# Nanobody mutations at the interface with a Campylobacter ribosome silencing factor

The target was the ribosome silencing factor from Campylobacter.

Target sequence: MSRNEEIIKLLDEKKAENVELISLKGSEYFVDEVIIATMISSKQSIALIEDIKELIKKHNSKVYYEECADEWSVLDLGDCLIHLMSSAYRDRYQIEKFLLEFKR

Starting nanobody, numbered sequentially along the chain: QVQLVESGGGSVQAGGSLRLSCAASGYTSSLQAMGWFRQAPGKEREGVAALLTGTGSTYYADSVKGRFTVSLDNAKNTVYLQMNSLKPEDTALYYCAASGSRAAILLFEVLYKYWGQGTQVTVSA

Folding the sequences together gives this model.
Amino acid sequence: MSRNEEIIKLLDEKKAENVELISLKGSEYFVDEVIIATMISSKQSIALIEDIKELIKKHNSKVYYEECADEWSVLDLGDCLIHLMSSAYRDRYQIEKFLLEFKR
Amino acid sequence: QVQLVESGGGSVQAGGSLRLSCAASGYTSSLQAMGWFRQAPGKEREGVAALLTGTGSTYYADSVKGRFTVSLDNAKNTVYLQMNSLKPEDTALYYCAASGSRAAILLFEVLYKYWGQGTQVTVSA
């Protein structure tokens, strides 16, 4: 099971909502894959970020950047970005729509 | 922290050009994205252009593609916005902004932590 498949499984097990993986391979976007999940609370985001950081050690991956904020947290794994968003922010910004435009 | 100072605003007739500058100082090594936003009176602030400081990759709002160019001078920690073929609808207060996240290249305002004071651009018909 790949690193990103394990991350998605972890998000599902921890009851994150609307978990999506978007492949941008072959596009002009700067990362290969983006994972987006809806969080119920900022406490859930903090806990999941720590779980993800532990999980990726088994895949010899590291975090190049992280930001934990109440409505929108980001993890940068180099070849993958992970977005953990409140439902309000996910609905407002609809980043999936912008990312899918790169896939044409 | 990081401070951003814009300059280069002014008045120009439609079809003209202006070049905005944004000097960054402080902990600039933490920055991964820099960009420009604008706000016309009575409107929401909108993204204009951004770049990734590490690779130079750029992203533009559709309304400015082909007319505006964002660039970075790493030696001066200065980002530029070259604005050509200006239109009256480009009239706005232009803000420089910066982020530690590469995700900010998509011009989502909430991802930008550091903001300048703004410089006015006025384009007359």

All structures and binding changes described here are computational predictions rather than experimental observations.

## Contacts with the target's strands and Phe30 loop

The first candidate carried S101R in CDR3, where the nanobody's Ser101 rested against target Tyr65. The mutation was predicted to be strongly deleterious, and the starting design remained the incumbent, the best design so far. No reliable binding pose emerged. A long, charged side chain may have been hard to accommodate in a space that suited serine.

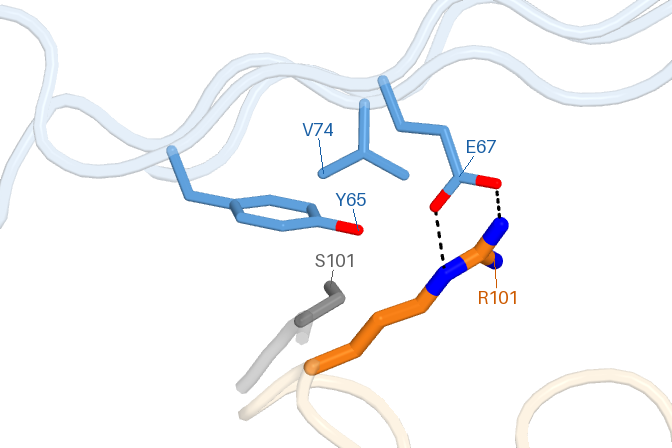
S101R is shown with target Tyr65, Glu67 and Val74, with the old side chain in gray, the new one in orange and target residues in blue. These views use one predicted model apiece and draw its polar contacts as dashes; only those that persist from model to model count as bonds in the text.

F108A shortened a CDR3 side chain that contacted target Trp72, Tyr93, Ile95 and Phe98. Predicted affinity hardly moved, and the incumbent was retained. Alanine still touched Trp72 and Tyr93, while binder Leu106 picked up Trp72 and Ile95 and binder Tyr59 reached Phe98, both leaving target Phe102. This repacking may have compensated for the missing ring.

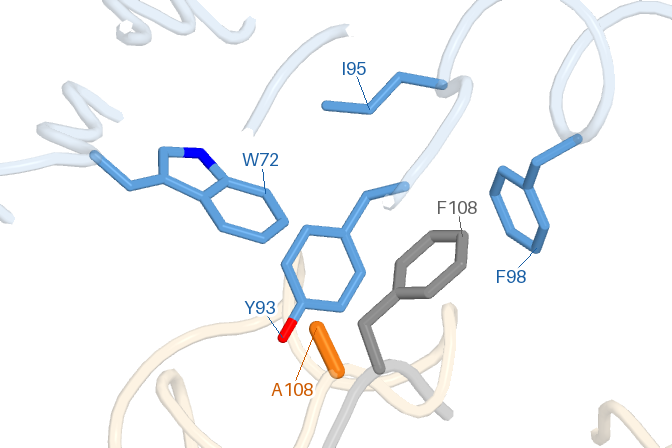
F108A is shown with target Trp72, Tyr93, Ile95 and Phe98.

In CDR2, L52V altered a residue lying against Phe30 in a target loop. The calculation rated it neutral, and it was not adopted. Valine kept the Phe30 contact, suggesting that a slightly shorter aliphatic group covered the ring adequately.

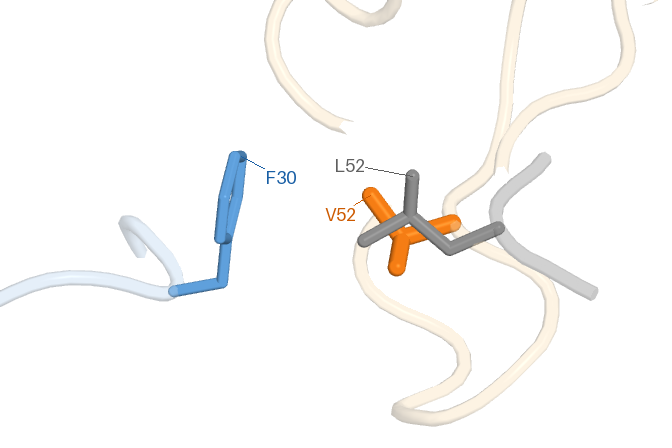
L52V is shown with target Phe30.

S101N returned to the serine beside target Tyr65. This candidate ranked better and became the incumbent. Asparagine preserved the Tyr65 contact and extended to target Val74. Its compact, uncharged amide probably filled more space than serine without the demands that arginine had made.

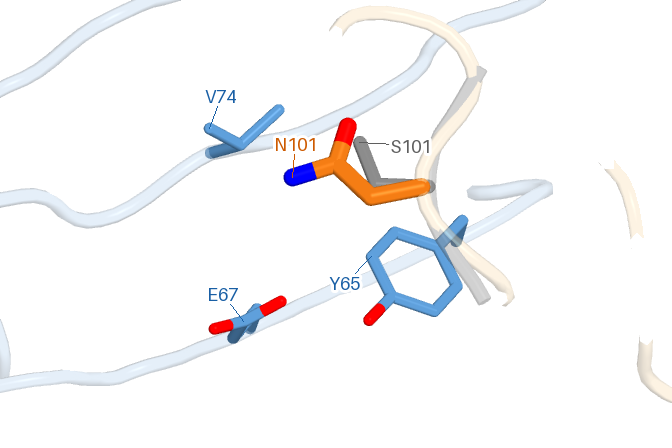
S101N is shown with target Tyr65, Glu67 and Val74.

## Trp72 and the aromatic residues of the target's helices

F108W and L111V were combined in CDR3. Phe108 had contacted target Trp72, Tyr93, Ile95 and Phe98, and Leu111 had touched Trp72. Predicted affinity fell sharply, and the pair was discarded. Tryptophan exchanged Phe98 for target Met85, valine stayed on Trp72, and binder Asn101 lost target Val74. The larger ring may have displaced the loop, or valine may have covered Trp72 less well; the two effects could not be separated.

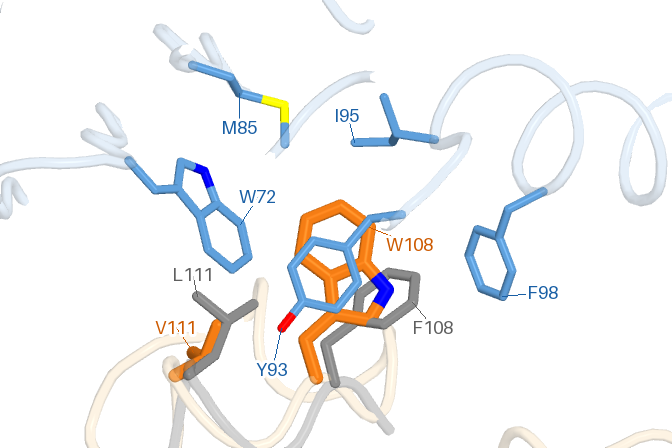
F108W and L111V are shown with target Trp72, Met85, Tyr93, Ile95 and Phe98.

Y59V replaced the CDR2 tyrosine that met target Phe102. It was predicted to be tolerated, without displacing the incumbent. Valine still reached Phe102, and CDR3 contacts shifted, with Ala103 gaining target Val74, Ile105 gaining Tyr29, and Leu106 trading Phe102 for Ile95. An aromatic ring appeared unnecessary at position 59.

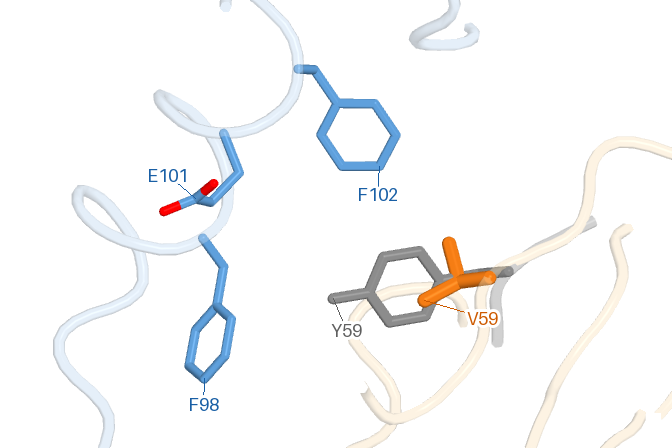
Y59V is shown with target Phe98, Glu101 and Phe102.

The next mutation, V110P, affected a CDR3 residue then in contact with target Trp72 and Tyr93. The candidate ranked about level with the incumbent and was set aside. Proline kept Tyr93 and met Tyr89 in place of Trp72, plausibly an even exchange of nonpolar surface.

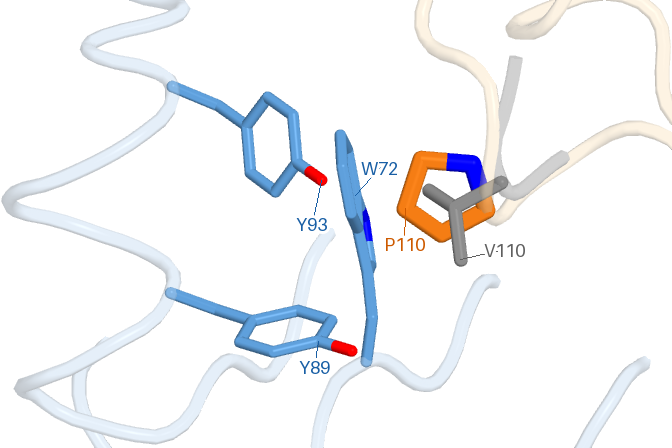
V110P is shown with target Trp72, Tyr89 and Tyr93.

## The Phe30 loop and Asp76

L52N put an amide in place of the binder leucine on target Phe30. The calculation strongly disfavored it, so leucine stayed. Asparagine only grazed the ring, although binder Val110 regained target Tyr89. Since valine had been tolerated and asparagine is close to leucine in size, the penalty probably came from losing hydrophobic character.

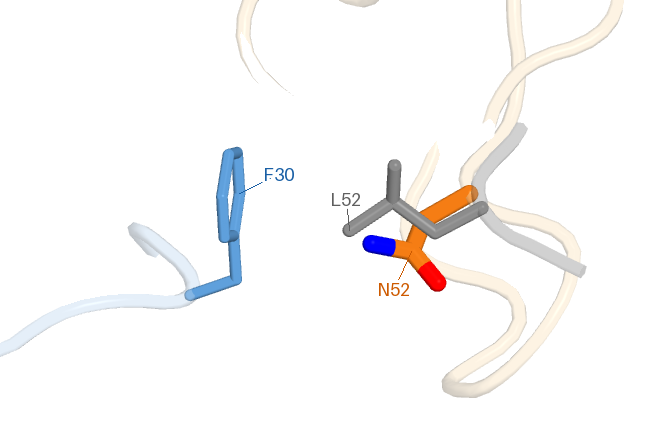
L52N is shown with target Phe30.

R102W was paired with F108M. Binder Arg102 had lain against target Phe30, formed a salt bridge with Asp76 and hydrogen-bonded to the backbone of Gly78, while Phe108 occupied its site among Trp72, Tyr93, Ile95 and Phe98. The combination was predicted to be severely damaging and was dropped. The model could not place the nanobody with confidence. Loss of the arginine's polar bonds was a plausible cause, but neither mutation was tested alone.

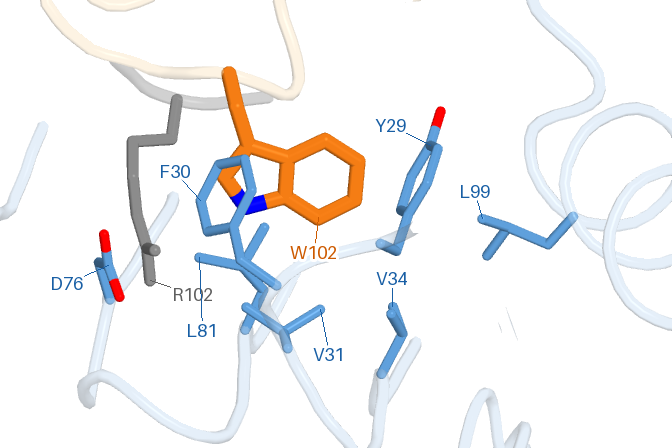
R102W is shown with target Tyr29, Phe30, Val31, Asp76 and Leu81 among the surrounding residues.

R102M changed only the arginine that engaged target Phe30, Asp76 and Gly78. It ranked far worse than the incumbent, which was kept. Again there was no dependable pose. Methionine resembles the nonpolar stem of arginine but lacks its charge and hydrogen-bond donors, which implicated the guanidinium group.

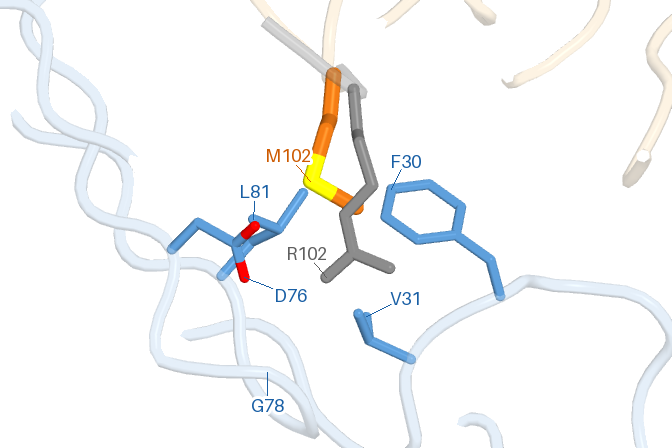
R102M is shown with target Phe30, Val31, Asp76, Gly78 and Leu81.

Another candidate joined L52Y with A103G. Leu52 had contacted target Phe30, and Ala103 in CDR3 had only brushed Phe30, Leu81 and His83. A large fall in predicted affinity followed, and neither mutation was kept. Tyrosine spread across target Tyr29, Phe30 and Phe102, while glycine remained marginal. Binder Ile105 moved from Phe30 to Trp72 and Phe98, and binder Tyr59 left Phe102 for Glu101. Tyrosine may have crowded its neighbors, or glycine may have loosened CDR3.

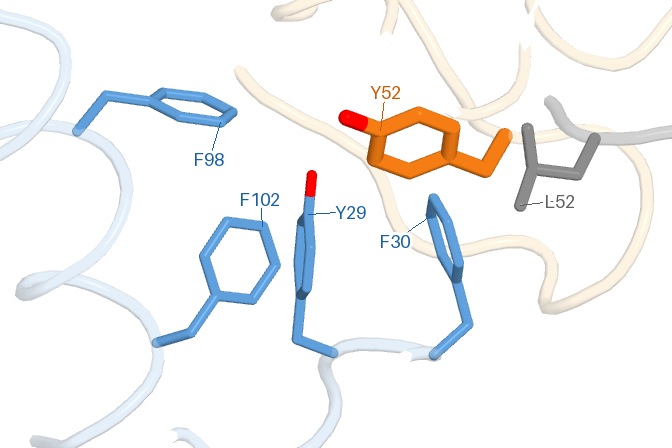
L52Y is shown with target Tyr29, Phe30, Phe98 and Phe102.

## The surfaces around Trp72 and Tyr65

F108P revisited the phenylalanine that touched target Trp72, Tyr93, Ile95 and Phe98. Its predicted effect was neutral, leaving the incumbent unchanged. Like alanine, proline retained only Trp72 and Tyr93. Elsewhere, binder Asn101 formed a hydrogen bond to target Glu67, Ala103 met Val74 and Val110 met Tyr89. These adjustments may have offset the smaller side chain.

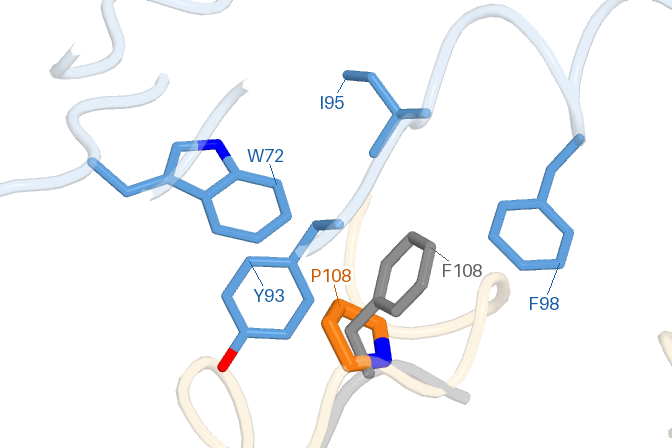
F108P is shown with target Trp72, Tyr93, Ile95 and Phe98.

Q32R in CDR1 was then combined with F108A. Gln32 had made no consistent target contact, whereas Phe108 had touched Trp72, Tyr93, Ile95 and Phe98. The pair was predicted to be beneficial, and both mutations entered the incumbent. Arg32 lay against target Tyr65, and Ala108 kept Trp72 and Tyr93. Binder Asn101 hydrogen-bonded to Glu67, Tyr59 gained Phe98, and Leu106 moved from Tyr29 and Phe102 to Trp72.

Arginine can lie favorably along an aromatic ring, and the earlier neutrality of F108A hinted that Arg32 contributed. However, that test preceded S101N and Q32R was never tried alone, so the gain could be assigned only to the pair.

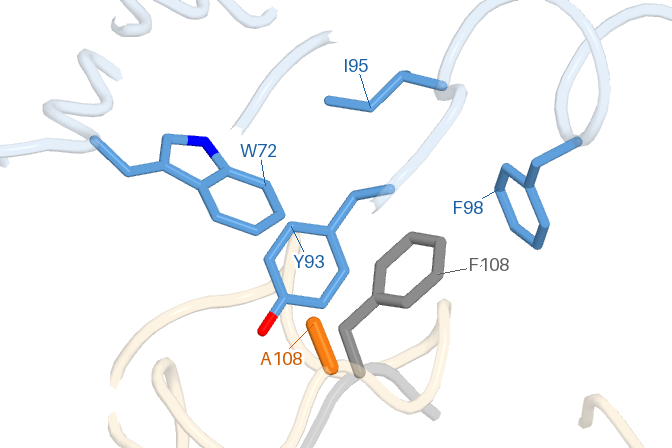
F108A is shown with target Trp72, Tyr93, Ile95 and Phe98.

G100R added a side chain at a CDR3 position that had only skimmed target Tyr65. There was no appreciable change in predicted affinity, and glycine was retained. Arginine did make fuller contact with Tyr65, but the contacts did not explain why this brought no benefit.

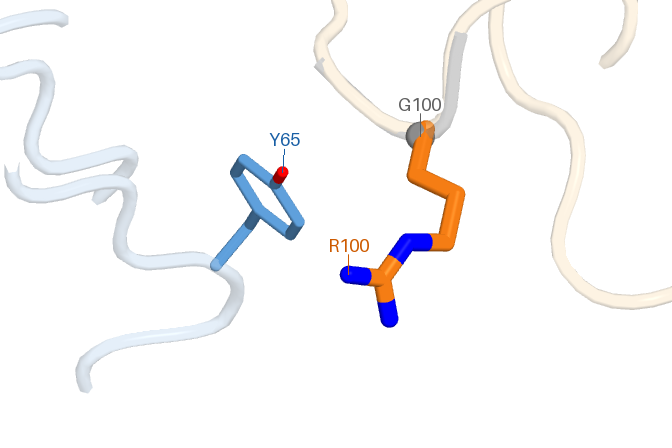
G100R is shown with target Tyr65.

## The Phe30 loop and adjoining strands

I105F enlarged a CDR3 residue that rested on target Phe30. Predicted affinity rose, and this candidate took over as the incumbent. Phenylalanine kept Phe30 and also reached target Tyr29 and Phe102. Its broad ring probably suited this aromatic cluster, bridging the loop and a helix that isoleucine had not spanned.

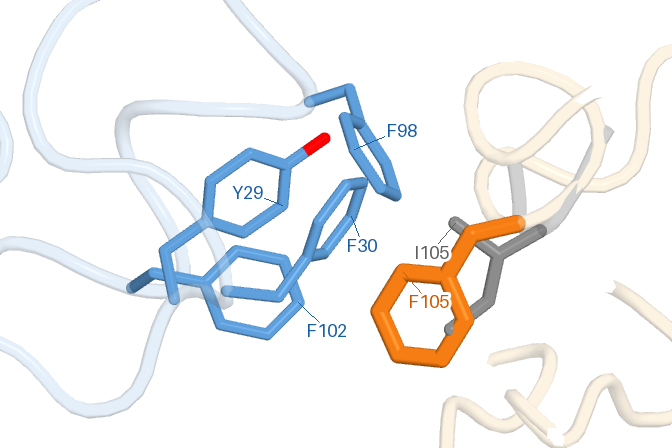
I105F is shown with target Tyr29, Phe30, Phe98 and Phe102.

With Phe105 in place, L52S was applied to the leucine on target Phe30. It was predicted to be deleterious and was rejected. Serine made no lasting target contact, binder Tyr59 lost a hydrogen bond to target Glu101, and binder Asn101 lost Val74. As with asparagine, a polar side chain apparently could not replace the aliphatic cover on Phe30.

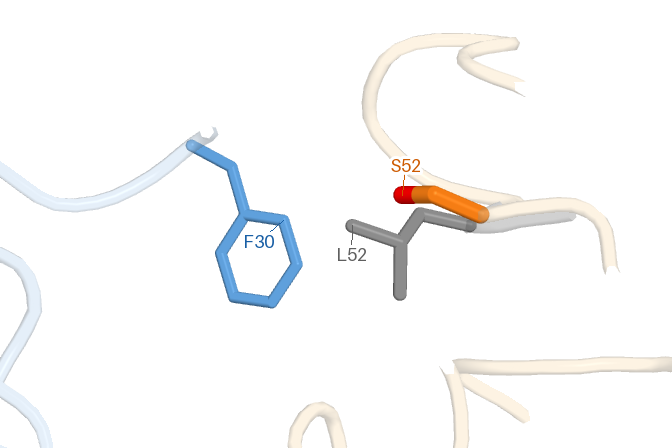
L52S is shown with target Phe30.

G100T and L111V were introduced together, at the glycine that skimmed target Tyr65 and the leucine on Trp72. The pair was heavily disfavored by the calculation, and the incumbent stood. Threonine had no steady contact, valine remained on Trp72, and binder Asn101 lost Val74. Both candidates containing L111V had thus lost that contact and ranked far worse, which cast suspicion on the valine without isolating it. Because arginine had been tolerated at position 100, any penalty from threonine might have reflected its branching near the backbone.

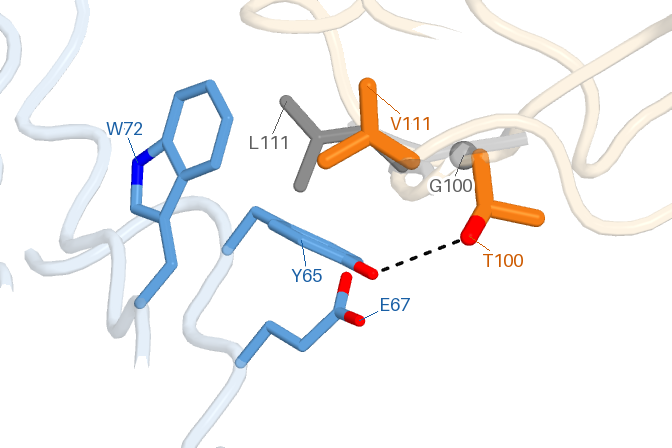
G100T and L111V are shown with target Tyr65, Glu67 and Trp72.

R102L substituted leucine for the binder arginine on target Phe30, Asp76 and Gly78. The candidate ranked worse and was not carried forward. Leucine maintained the Phe30 contact but neither polar bond, and binder Arg32 formed a salt bridge with Asp76 instead. That replacement may have softened the loss relative to R102M, although both the side chain and the background differed.

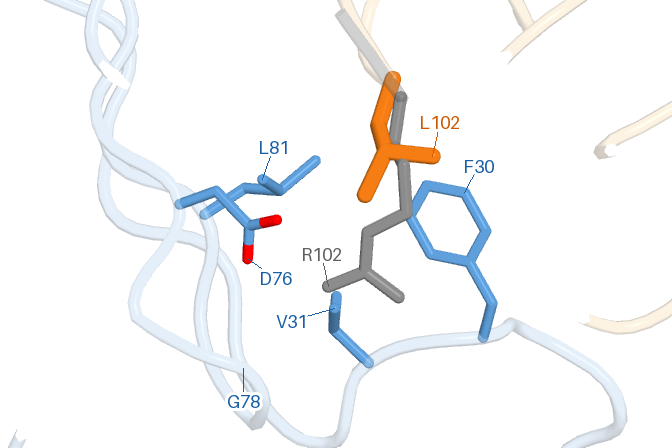
R102L is shown with target Phe30, Val31, Asp76, Gly78 and Leu81.

## What the predictions favor at this interface

The best design carried Q32R, S101N, I105F and F108A. It ranked far better than the starting nanobody, and its interface was predicted with confidence.

Final sequence: QVQLVESGGGSVQAGGSLRLSCAASGYTSSLRAMGWFRQAPGKEREGVAALLTGTGSTYYADSVKGRFTVSLDNAKNTVYLQMNSLKPEDTALYYCAASGNRAAFLLAEVLYKYWGQGTQVTVSA

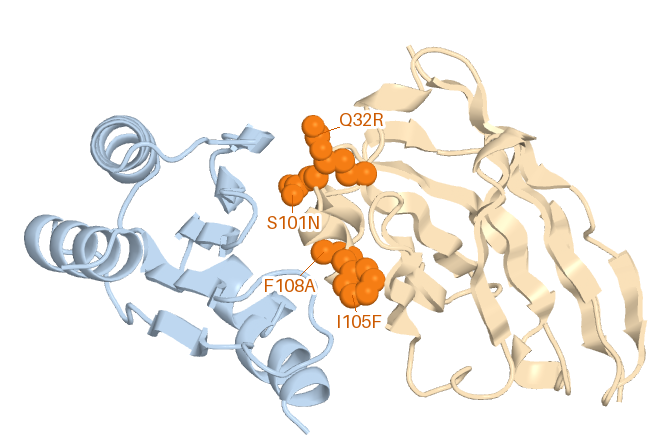
The final complex is shown with the target in pale blue, the binder in pale orange and the side chains that differ from the start as orange spheres.

Around the target's Phe30 loop, the predictions favored nonpolar packing combined with a well-placed positive charge. Binder position 102 preferred arginine, which lay on Phe30 while bonding to Asp76 and the Gly78 backbone. Position 52 suited leucine or valine, and position 105 benefited from phenylalanine spanning target Tyr29, Phe30 and Phe102.

On the target's strands, the favored residue at binder position 101 was asparagine, which touched Tyr65 and Val74 and hydrogen-bonded to Glu67. Binder Arg32 added contact with Tyr65, though its benefit was predicted only alongside Ala108.

Target Trp72 and the nearby helices were covered by binder Leu106, Ala108, Val110 and Leu111. Large side chains were not always needed here, since position 108 tolerated alanine or proline and position 110 tolerated proline. Binder Tyr59 contacted target Phe98, Glu101 and Phe102, although valine had served equally well in an earlier background. The nanobody's framework Lys65 formed a salt bridge with target Glu101 but was never varied.

The predictions argued most clearly against hydrophobic replacements for binder Arg102, polar residues at position 52 and arginine at position 101. Tyrosine at 52, threonine at 100, glycine at 103, tryptophan or methionine at 108 and valine at 111 appeared only in strongly disfavored pairs, so they warrant caution although their individual effects remained unresolved.